# Side-chain changes in a minibinder against a GreA/GreB domain protein

The target was a transcription elongation factor GreA/GreB C-terminal domain-containing protein from *Paenibacillus*.

Target sequence: MSHSLRTVSLREELVQQLVYLDEHKFSILDRGTWESPAERAEVQAMIKRYQETVERILSGDNDALERSMVLVGSRVSLRIGQETLDEPYRIVIPGEAELDEFCISLWSPMGRGLILACPGETVTIQTPFGSDEVLILDNRYE

Starting binder sequence: PKEEIREIVEEIVEESIFRPDQPGKEVKLQLELVAKPEYKDIYEEILEELENSPERGSLRNRALRRAVRHILEAIDQ

In silico complex, binder last:
């Protein structure tokens, strides 16, 4: 029963994400404590690319789903640097939903670097303390 | 006091690095506020424990080690 605990369909979740982002993205961008105007612009561009990708999925363009691109709500398996540990995480937009230690916020350096990437890719995650190379081993939409 | 200090650092890291409610959180400034010279030995002990943990390779352990190193660097300045 791979999705017996899901209360709404993937399509409904994606619609809810678009509504949330449309209502809140400018407030989130205005409240951010940005290191530079370039950082703010990068996050704004990321949100726009994400919204456009979700809109294509909802209009019947399944390219992103067929490529297993990481979306909000994705359950990913990651490997950091040269470590041998496979770490499971769920990408979330923080809100009133409960979060546990296995969640990564879309607003985090990790979430921002992982969104829209594909399994098999190694992404470089820029953190305030330096960079990490993270391999995406797997992505599941539930 | 060591466990309380460690919990404060862990909370800063969780709220800024893993589960921020908005982008652009200033984790370094929050860490610098707790970078008190009188706690230097405690932070060194915390760092040693993180280095020797079975979970050393995990994302959280790596983030915590970097946070504590930043604190120690701030104390030395």

All structures and binding effects described here were computed, and none was measured.

## Helix 4 and its surroundings

The first mutant combined R62Y and R66K in binder helix 4. Both arginines had formed salt bridges to target D132; R62 also met target I80 and E83, and R66 target F129. With these changes, recognition of the target was predicted to improve, and the mutant became the template. Y62 lay against target I80, E83 and D132, hydrogen-bonding to the last, while K66 kept its salt bridge and bonded to the target S131 backbone. The ring may have suited a site that is partly nonpolar and partly acidic.

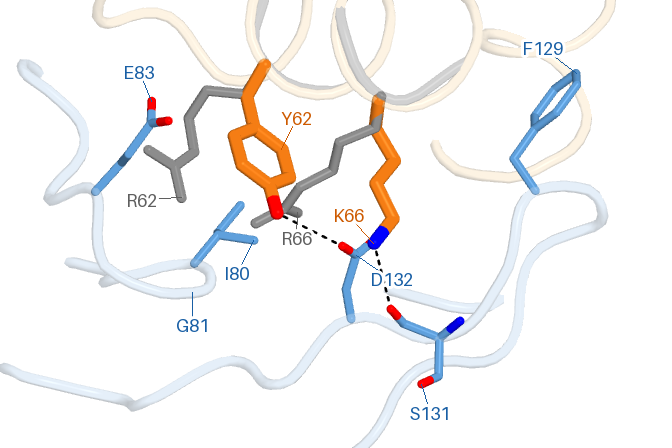
R62Y and R66K near target I80, E83 and D132, with the old binder laid onto the new pose, old side chains gray, new ones orange and target residues blue. Dashes in these pictures mark polar contacts in a single prediction; the discussion ignores those that don't recur across predictions.

H70Y altered a helix 4 histidine that touched target F129 and hydrogen-bonded to its backbone. The modelled binder gripped worse, so the template stood. Tyrosine kept the contact but lost the bond, and the pose shifted, perhaps to accommodate the longer side chain.

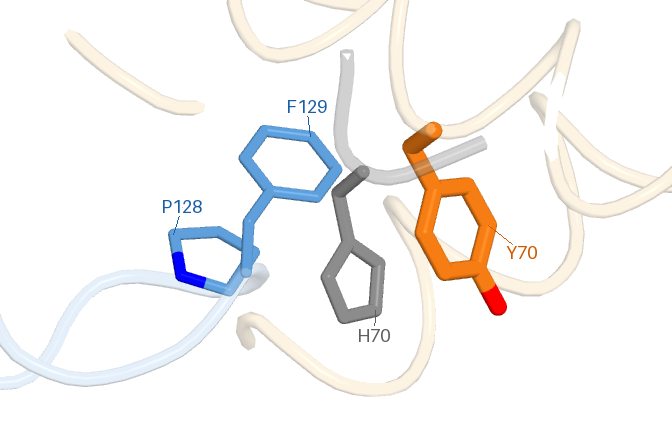
H70Y beside target P128 and F129.

R56W and R65Q replaced loop and helix 4 arginines that both formed salt bridges to target E83. The pair appeared to impair predicted binding severely and was discarded. No reliable pose emerged, plausibly because both positive charges facing that glutamate were gone.

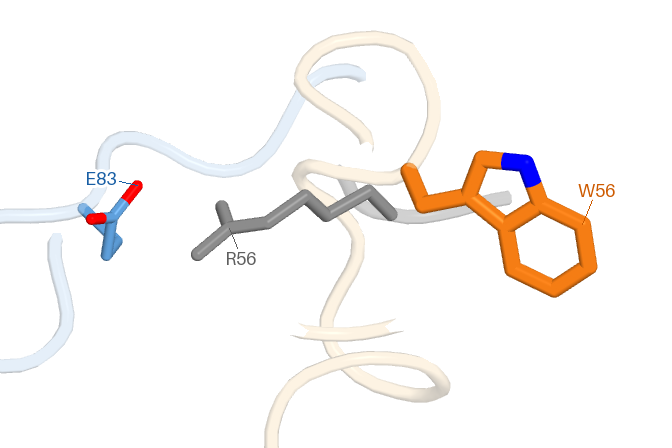
R56W near target E83.

## The loop after helix 1 and the flanking helices

P20G, replacing a loop proline that rested on target S105, W107 and S108, was combined with H70Y at the F129 contact. The computed verdict was stabilizing, and this mutant became the template. Both new residues only grazed the target, but binder R19 gained a backbone hydrogen bond to target S105. Since H70Y alone had hurt, the gain pointed to glycine, which may have let the loop settle more favorably.

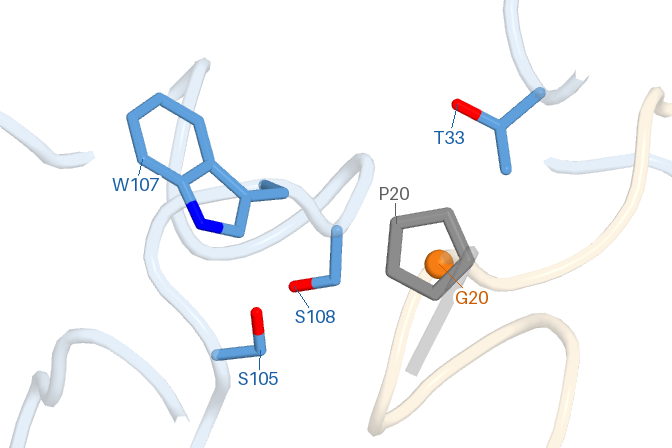
P20G near target T33, S105, W107 and S108.

F18Q changed a helix 1 residue whose backbone bonded to that of target S105. Recognition was expected to deteriorate, and F18 stayed. Glutamine retained that bond and added others to the target E101 and C103 backbones, yet binder L59 lost target M110. The new polar contacts apparently did not repay the weaker nonpolar packing.

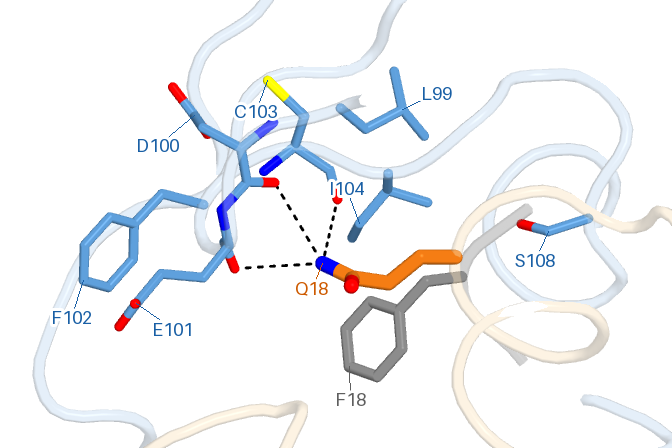
F18Q near target E101, C103 and I104.

Y43L altered a helix 3 residue with no lasting target contact. With leucine, the binder was predicted to grip better, and the change entered the template. L43 also stayed clear of the target, although binder I12 and Y70 now packed against target F129. The effect was presumably indirect, through the binder's own fold.

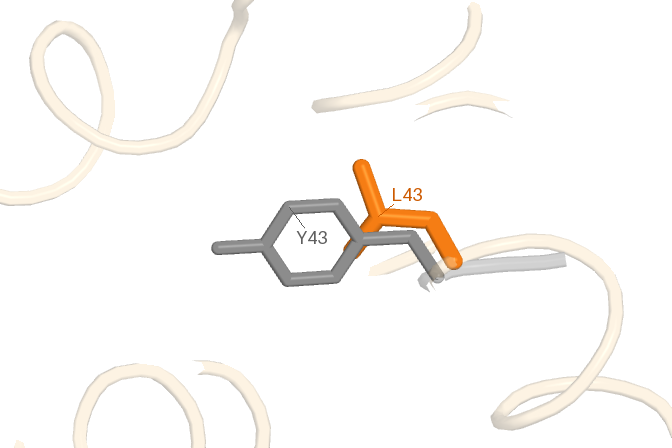
Y43L, with no target residue close enough to be drawn.

## Contacts around target D132 and S105

D21Y replaced a loop aspartate salt-bridged to target R31, while Y62V replaced the tyrosine contacting target I80, E83 and D132. Together they appeared to weaken modelled binding and were dropped. Y21 reached target W34 and W107, and V62 touched target I80, E83 and L85. These contacts probably could not replace the lost salt bridge and the hydrogen bond to D132.

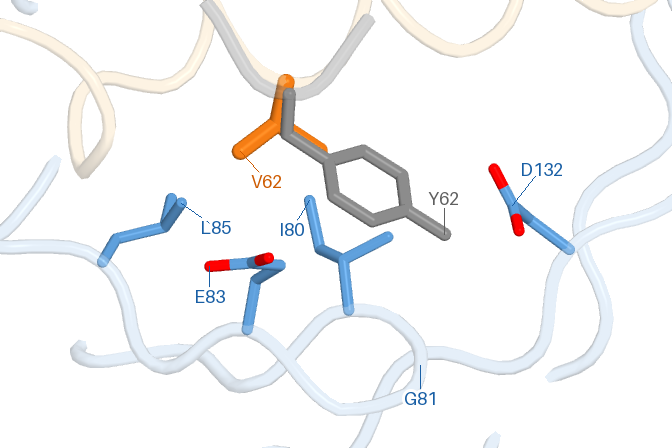
Y62V near target I80, E83, L85 and D132.

R19K, at a helix 1 position whose backbone bonded to target S105, accompanied Y62Q at the D132 contact. The pair was predicted to be strongly destabilizing, leaving the template unchanged. Both new residues merely brushed the target and both hydrogen bonds vanished, so either change could have been responsible.

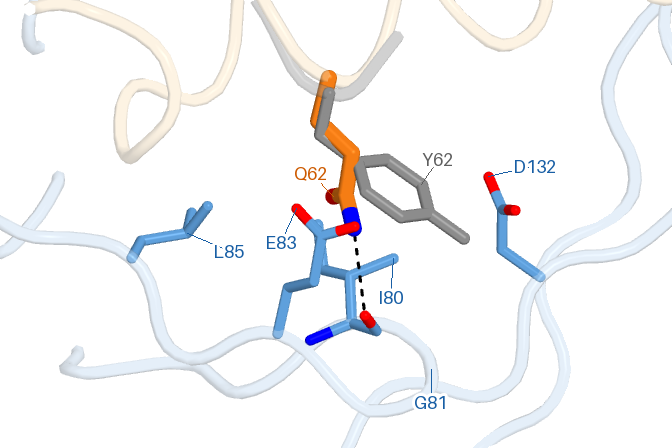
Y62Q near target I80, E83 and D132.

Q22H changed a loop residue that skimmed target T33, and K66Y changed the lysine contacting target F129, S131 and D132. Recognition was computed to decline, and neither was kept. H22 remained peripheral, while Y66 preserved the F129 contact and the bond to the S131 backbone. Loss of the salt bridge to D132 was the likeliest cost.

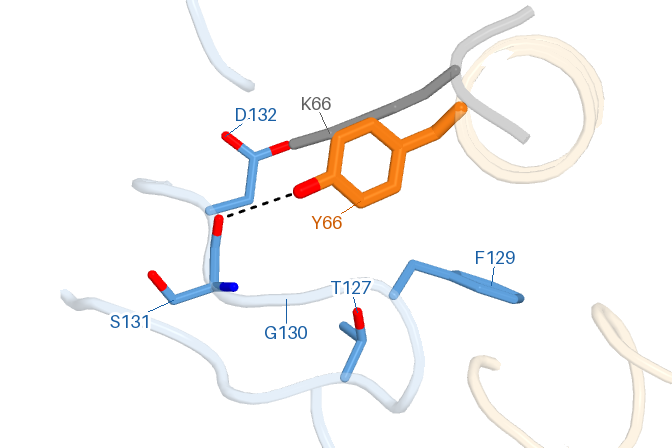
K66Y near target F129, S131 and D132.

G57K, at a loop glycine paired backbone to backbone with target D86, was joined by Y62H at the D132 contact. The modelled grip was about the same, and the template was retained. K57 kept the pairing and leaned on D86. H62 still touched target I80 and hydrogen-bonded to D132, suggesting that another polar ring could do tyrosine's job.

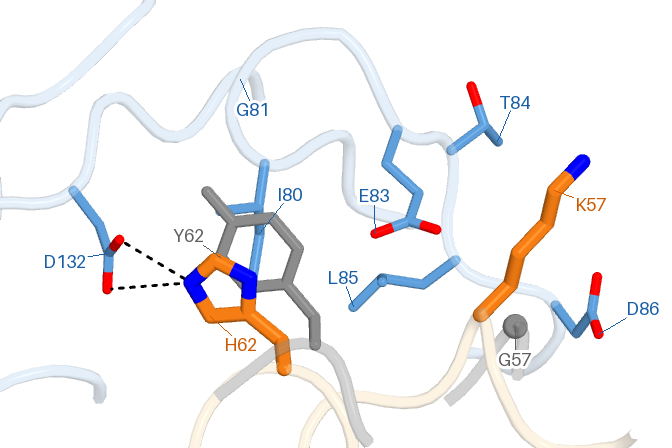
Y62H and G57K near target I80, D86 and D132.

I17L and F18H altered adjacent helix 1 residues. I17 had touched target T127 and F129 and bonded through its backbone to target S108, while F18 paired with target S105. The changes appeared to impair predicted binding and were set aside. Both replacements barely reached the target, and binder R19 also lost its bond to S105, suggesting that this segment had loosened.

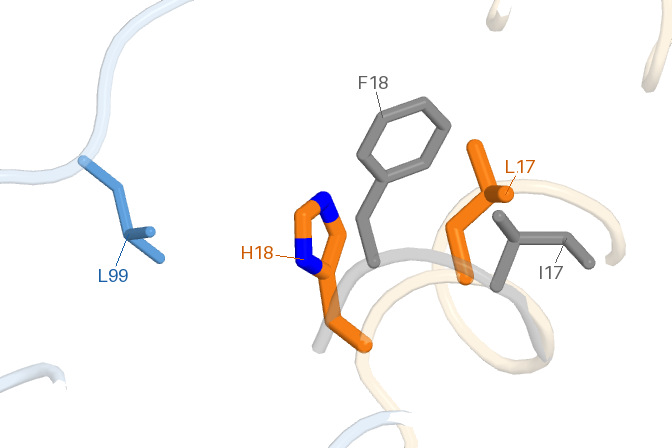
F18H and I17L near target L99, with the old binder laid onto the new pose.

F18Y, at the same S105 pairing, was combined with R65L, at the salt bridge to target E83. The computed verdict was heavily destabilizing, and the template stood. Y18 kept its backbone bond and touched target I104, but L65 made no steady contact, and binder I12 and V13 lost target F129. The missing charge was a plausible cause, though the hydroxyl may also have contributed.

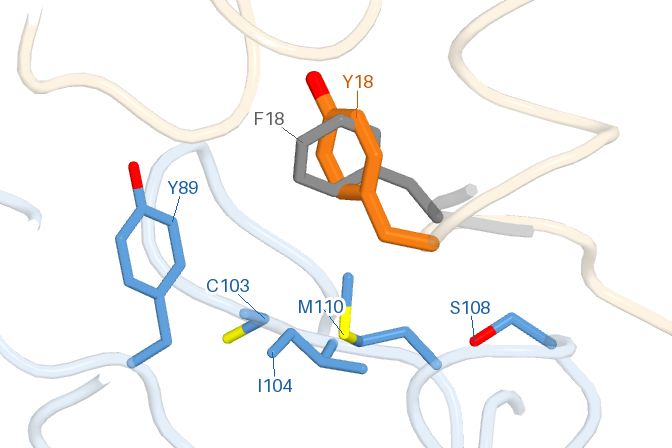
F18Y near target Y89, I104 and M110.

## Helix 2 and the loops on either side of the interface

G24P changed a helix 2 glycine that grazed target E35 and P128, and Y70H restored the original histidine beside target F129. Recognition was predicted to improve, making this mutant the template. P24 settled against E35, H70 kept the F129 contact, and binder S16 gained one. Proline may have steadied the start of its helix, but its share could not be separated from histidine's.

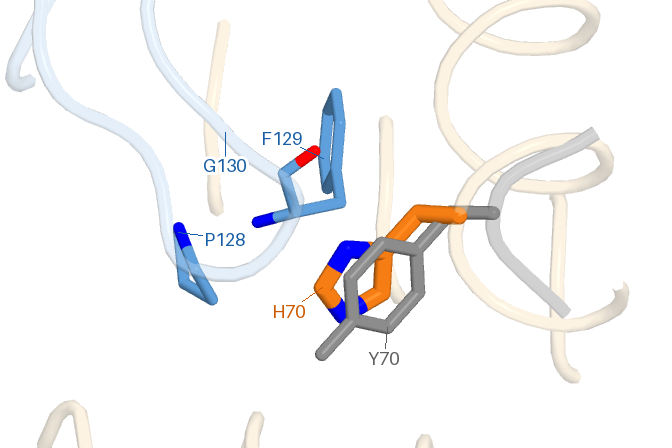
Y70H beside target P128, F129 and G130.

G57Y, at the backbone pairing with target D86, came with Y62Q, at the contact with target I80, E83 and D132. This binder was expected to grip worse and was not retained. Y57 preserved the pairing and lay against D86, whereas Q62 held only I80. Losing the ring and its bond to D132 seemed the likelier explanation.

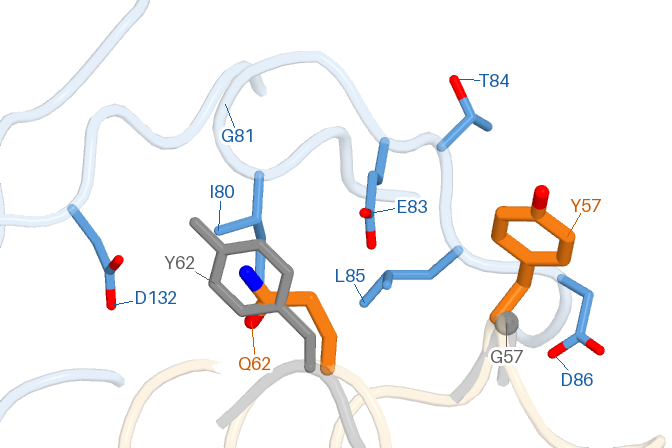
Y62Q and G57Y near target I80, D86 and D132.

G20W replaced the loop glycine, whose backbone now bonded to target R31, and R65K replaced the arginine paired with target E83. The pair appeared to impair modelled binding greatly and was discarded. W20 met target W107 but lost the R31 bond, and binder F18 lost its contacts with target Y89 and I104. Because K65 kept the salt bridge, a bulky residue displacing the loop was the more probable cause.

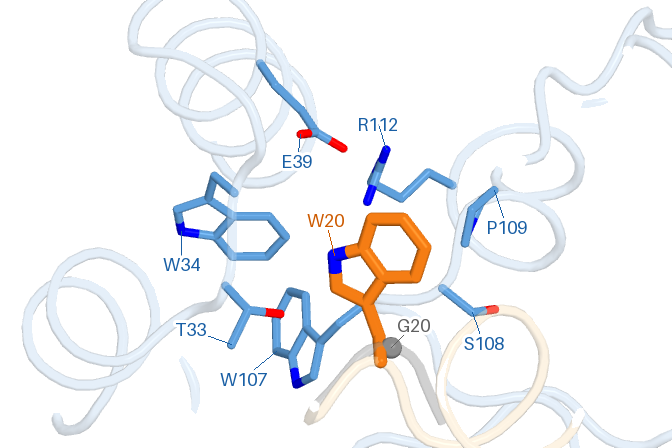
G20W near target W34, W107 and S108.

## The nonpolar patch around target Y89

L59I altered a helix 4 leucine nestled among target L85, Y89, I104 and M110, and Y62Q again replaced the tyrosine bonded to target D132. The computed effect was destabilizing, so the template remained. I59 kept Y89 but traded the other contacts for target L78, I80 and D86, while Q62 hardly touched the target. Isoleucine's branching may have fitted differently, although Y62Q could have accounted for the decline.

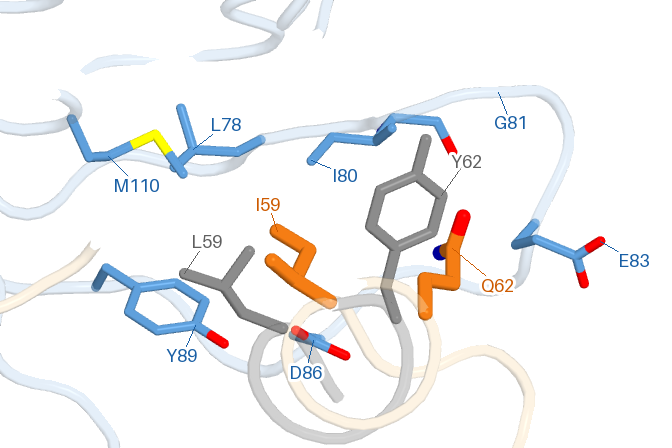
L59I and Y62Q near target L78, I80, D86 and Y89.

G57D and L59R changed the glycine paired with target D86 and the leucine in the Y89 patch. Recognition was predicted to deteriorate sharply, and both were dropped. No dependable pose was found. An acid beside D86 and a charge among nonpolar side chains could each have been disruptive.

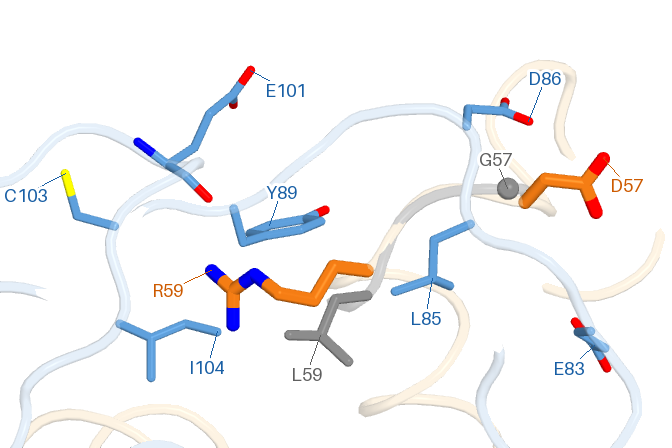
L59R and G57D near target L85, D86, Y89 and I104, with the mutant laid onto the template's pose.

F18S replaced the ring that now lay against target Y89 and I104, while R60H changed a helix 4 residue that only brushed Y89. The modelled grip was far worse, and the template was kept. H60 remained marginal, but S18 lost both the packing and the backbone bond to target S105, implicating the missing ring.

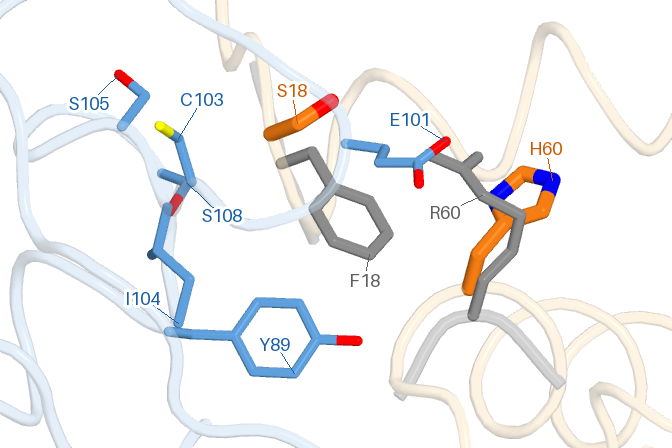
F18S and R60H near target Y89, I104 and S105.

F18V, at the same patch, was paired with L31E, at a helix 2 contact with target P128. They appeared to weaken predicted binding severely and were not adopted. V18 only skimmed target L99 and S105, and E31 had no stable contact. Valine was probably too short, and glutamate poorly suited to a proline surface.

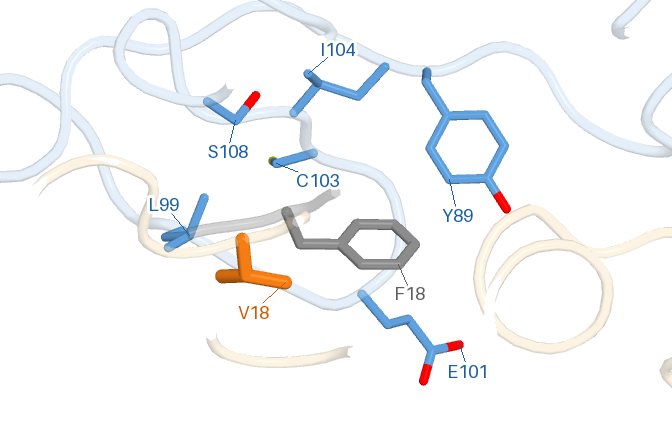
F18V near target Y89, L99 and I104.

## What the predictions favored

The best design was the template established by G24P and Y70H. It differed from the start by P20G, G24P, Y43L, R62Y and R66K, and was predicted to bind far better, with a confidently modelled interface.

Final binder sequence: PKEEIREIVEEIVEESIFRGDQPPKEVKLQLELVAKPEYKDILEEILEELENSPERGSLRNYALRKAVRHILEAIDQ

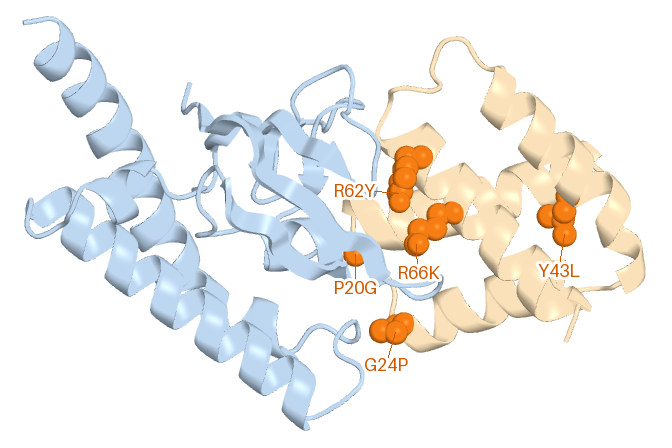
The final complex, with the target pale blue, the binder pale orange and side chains differing from the start as orange spheres.

The predictions favored nonpolar cover for two target surfaces. Binder F18 and L59 occupied the patch around target Y89 and I104, while binder I12, V13, I17, V27, L31 and A67 surrounded target P128 and F129, with H70 alongside. Around the acidic residues, they favored a hydrogen-bonding ring at binder position 62 and lysine at 66 for target D132, and arginines at 56 and 65 for target E83.

Backbone bonds from binder positions 17 to 20 and 57 completed the interface, together with the salt bridge from binder D21 to target R31. Glycine was preferred at binder position 20, proline was accommodated at 24, and leucine helped at 43, away from the target.

The models argued against replacing binder F18, placing charges at 31 or 59, adding bulk at 20, removing the ring at 62, or neutralizing 56, 65 or 66. Most of these warnings came from paired changes, so the cost of each individual change remained an inference.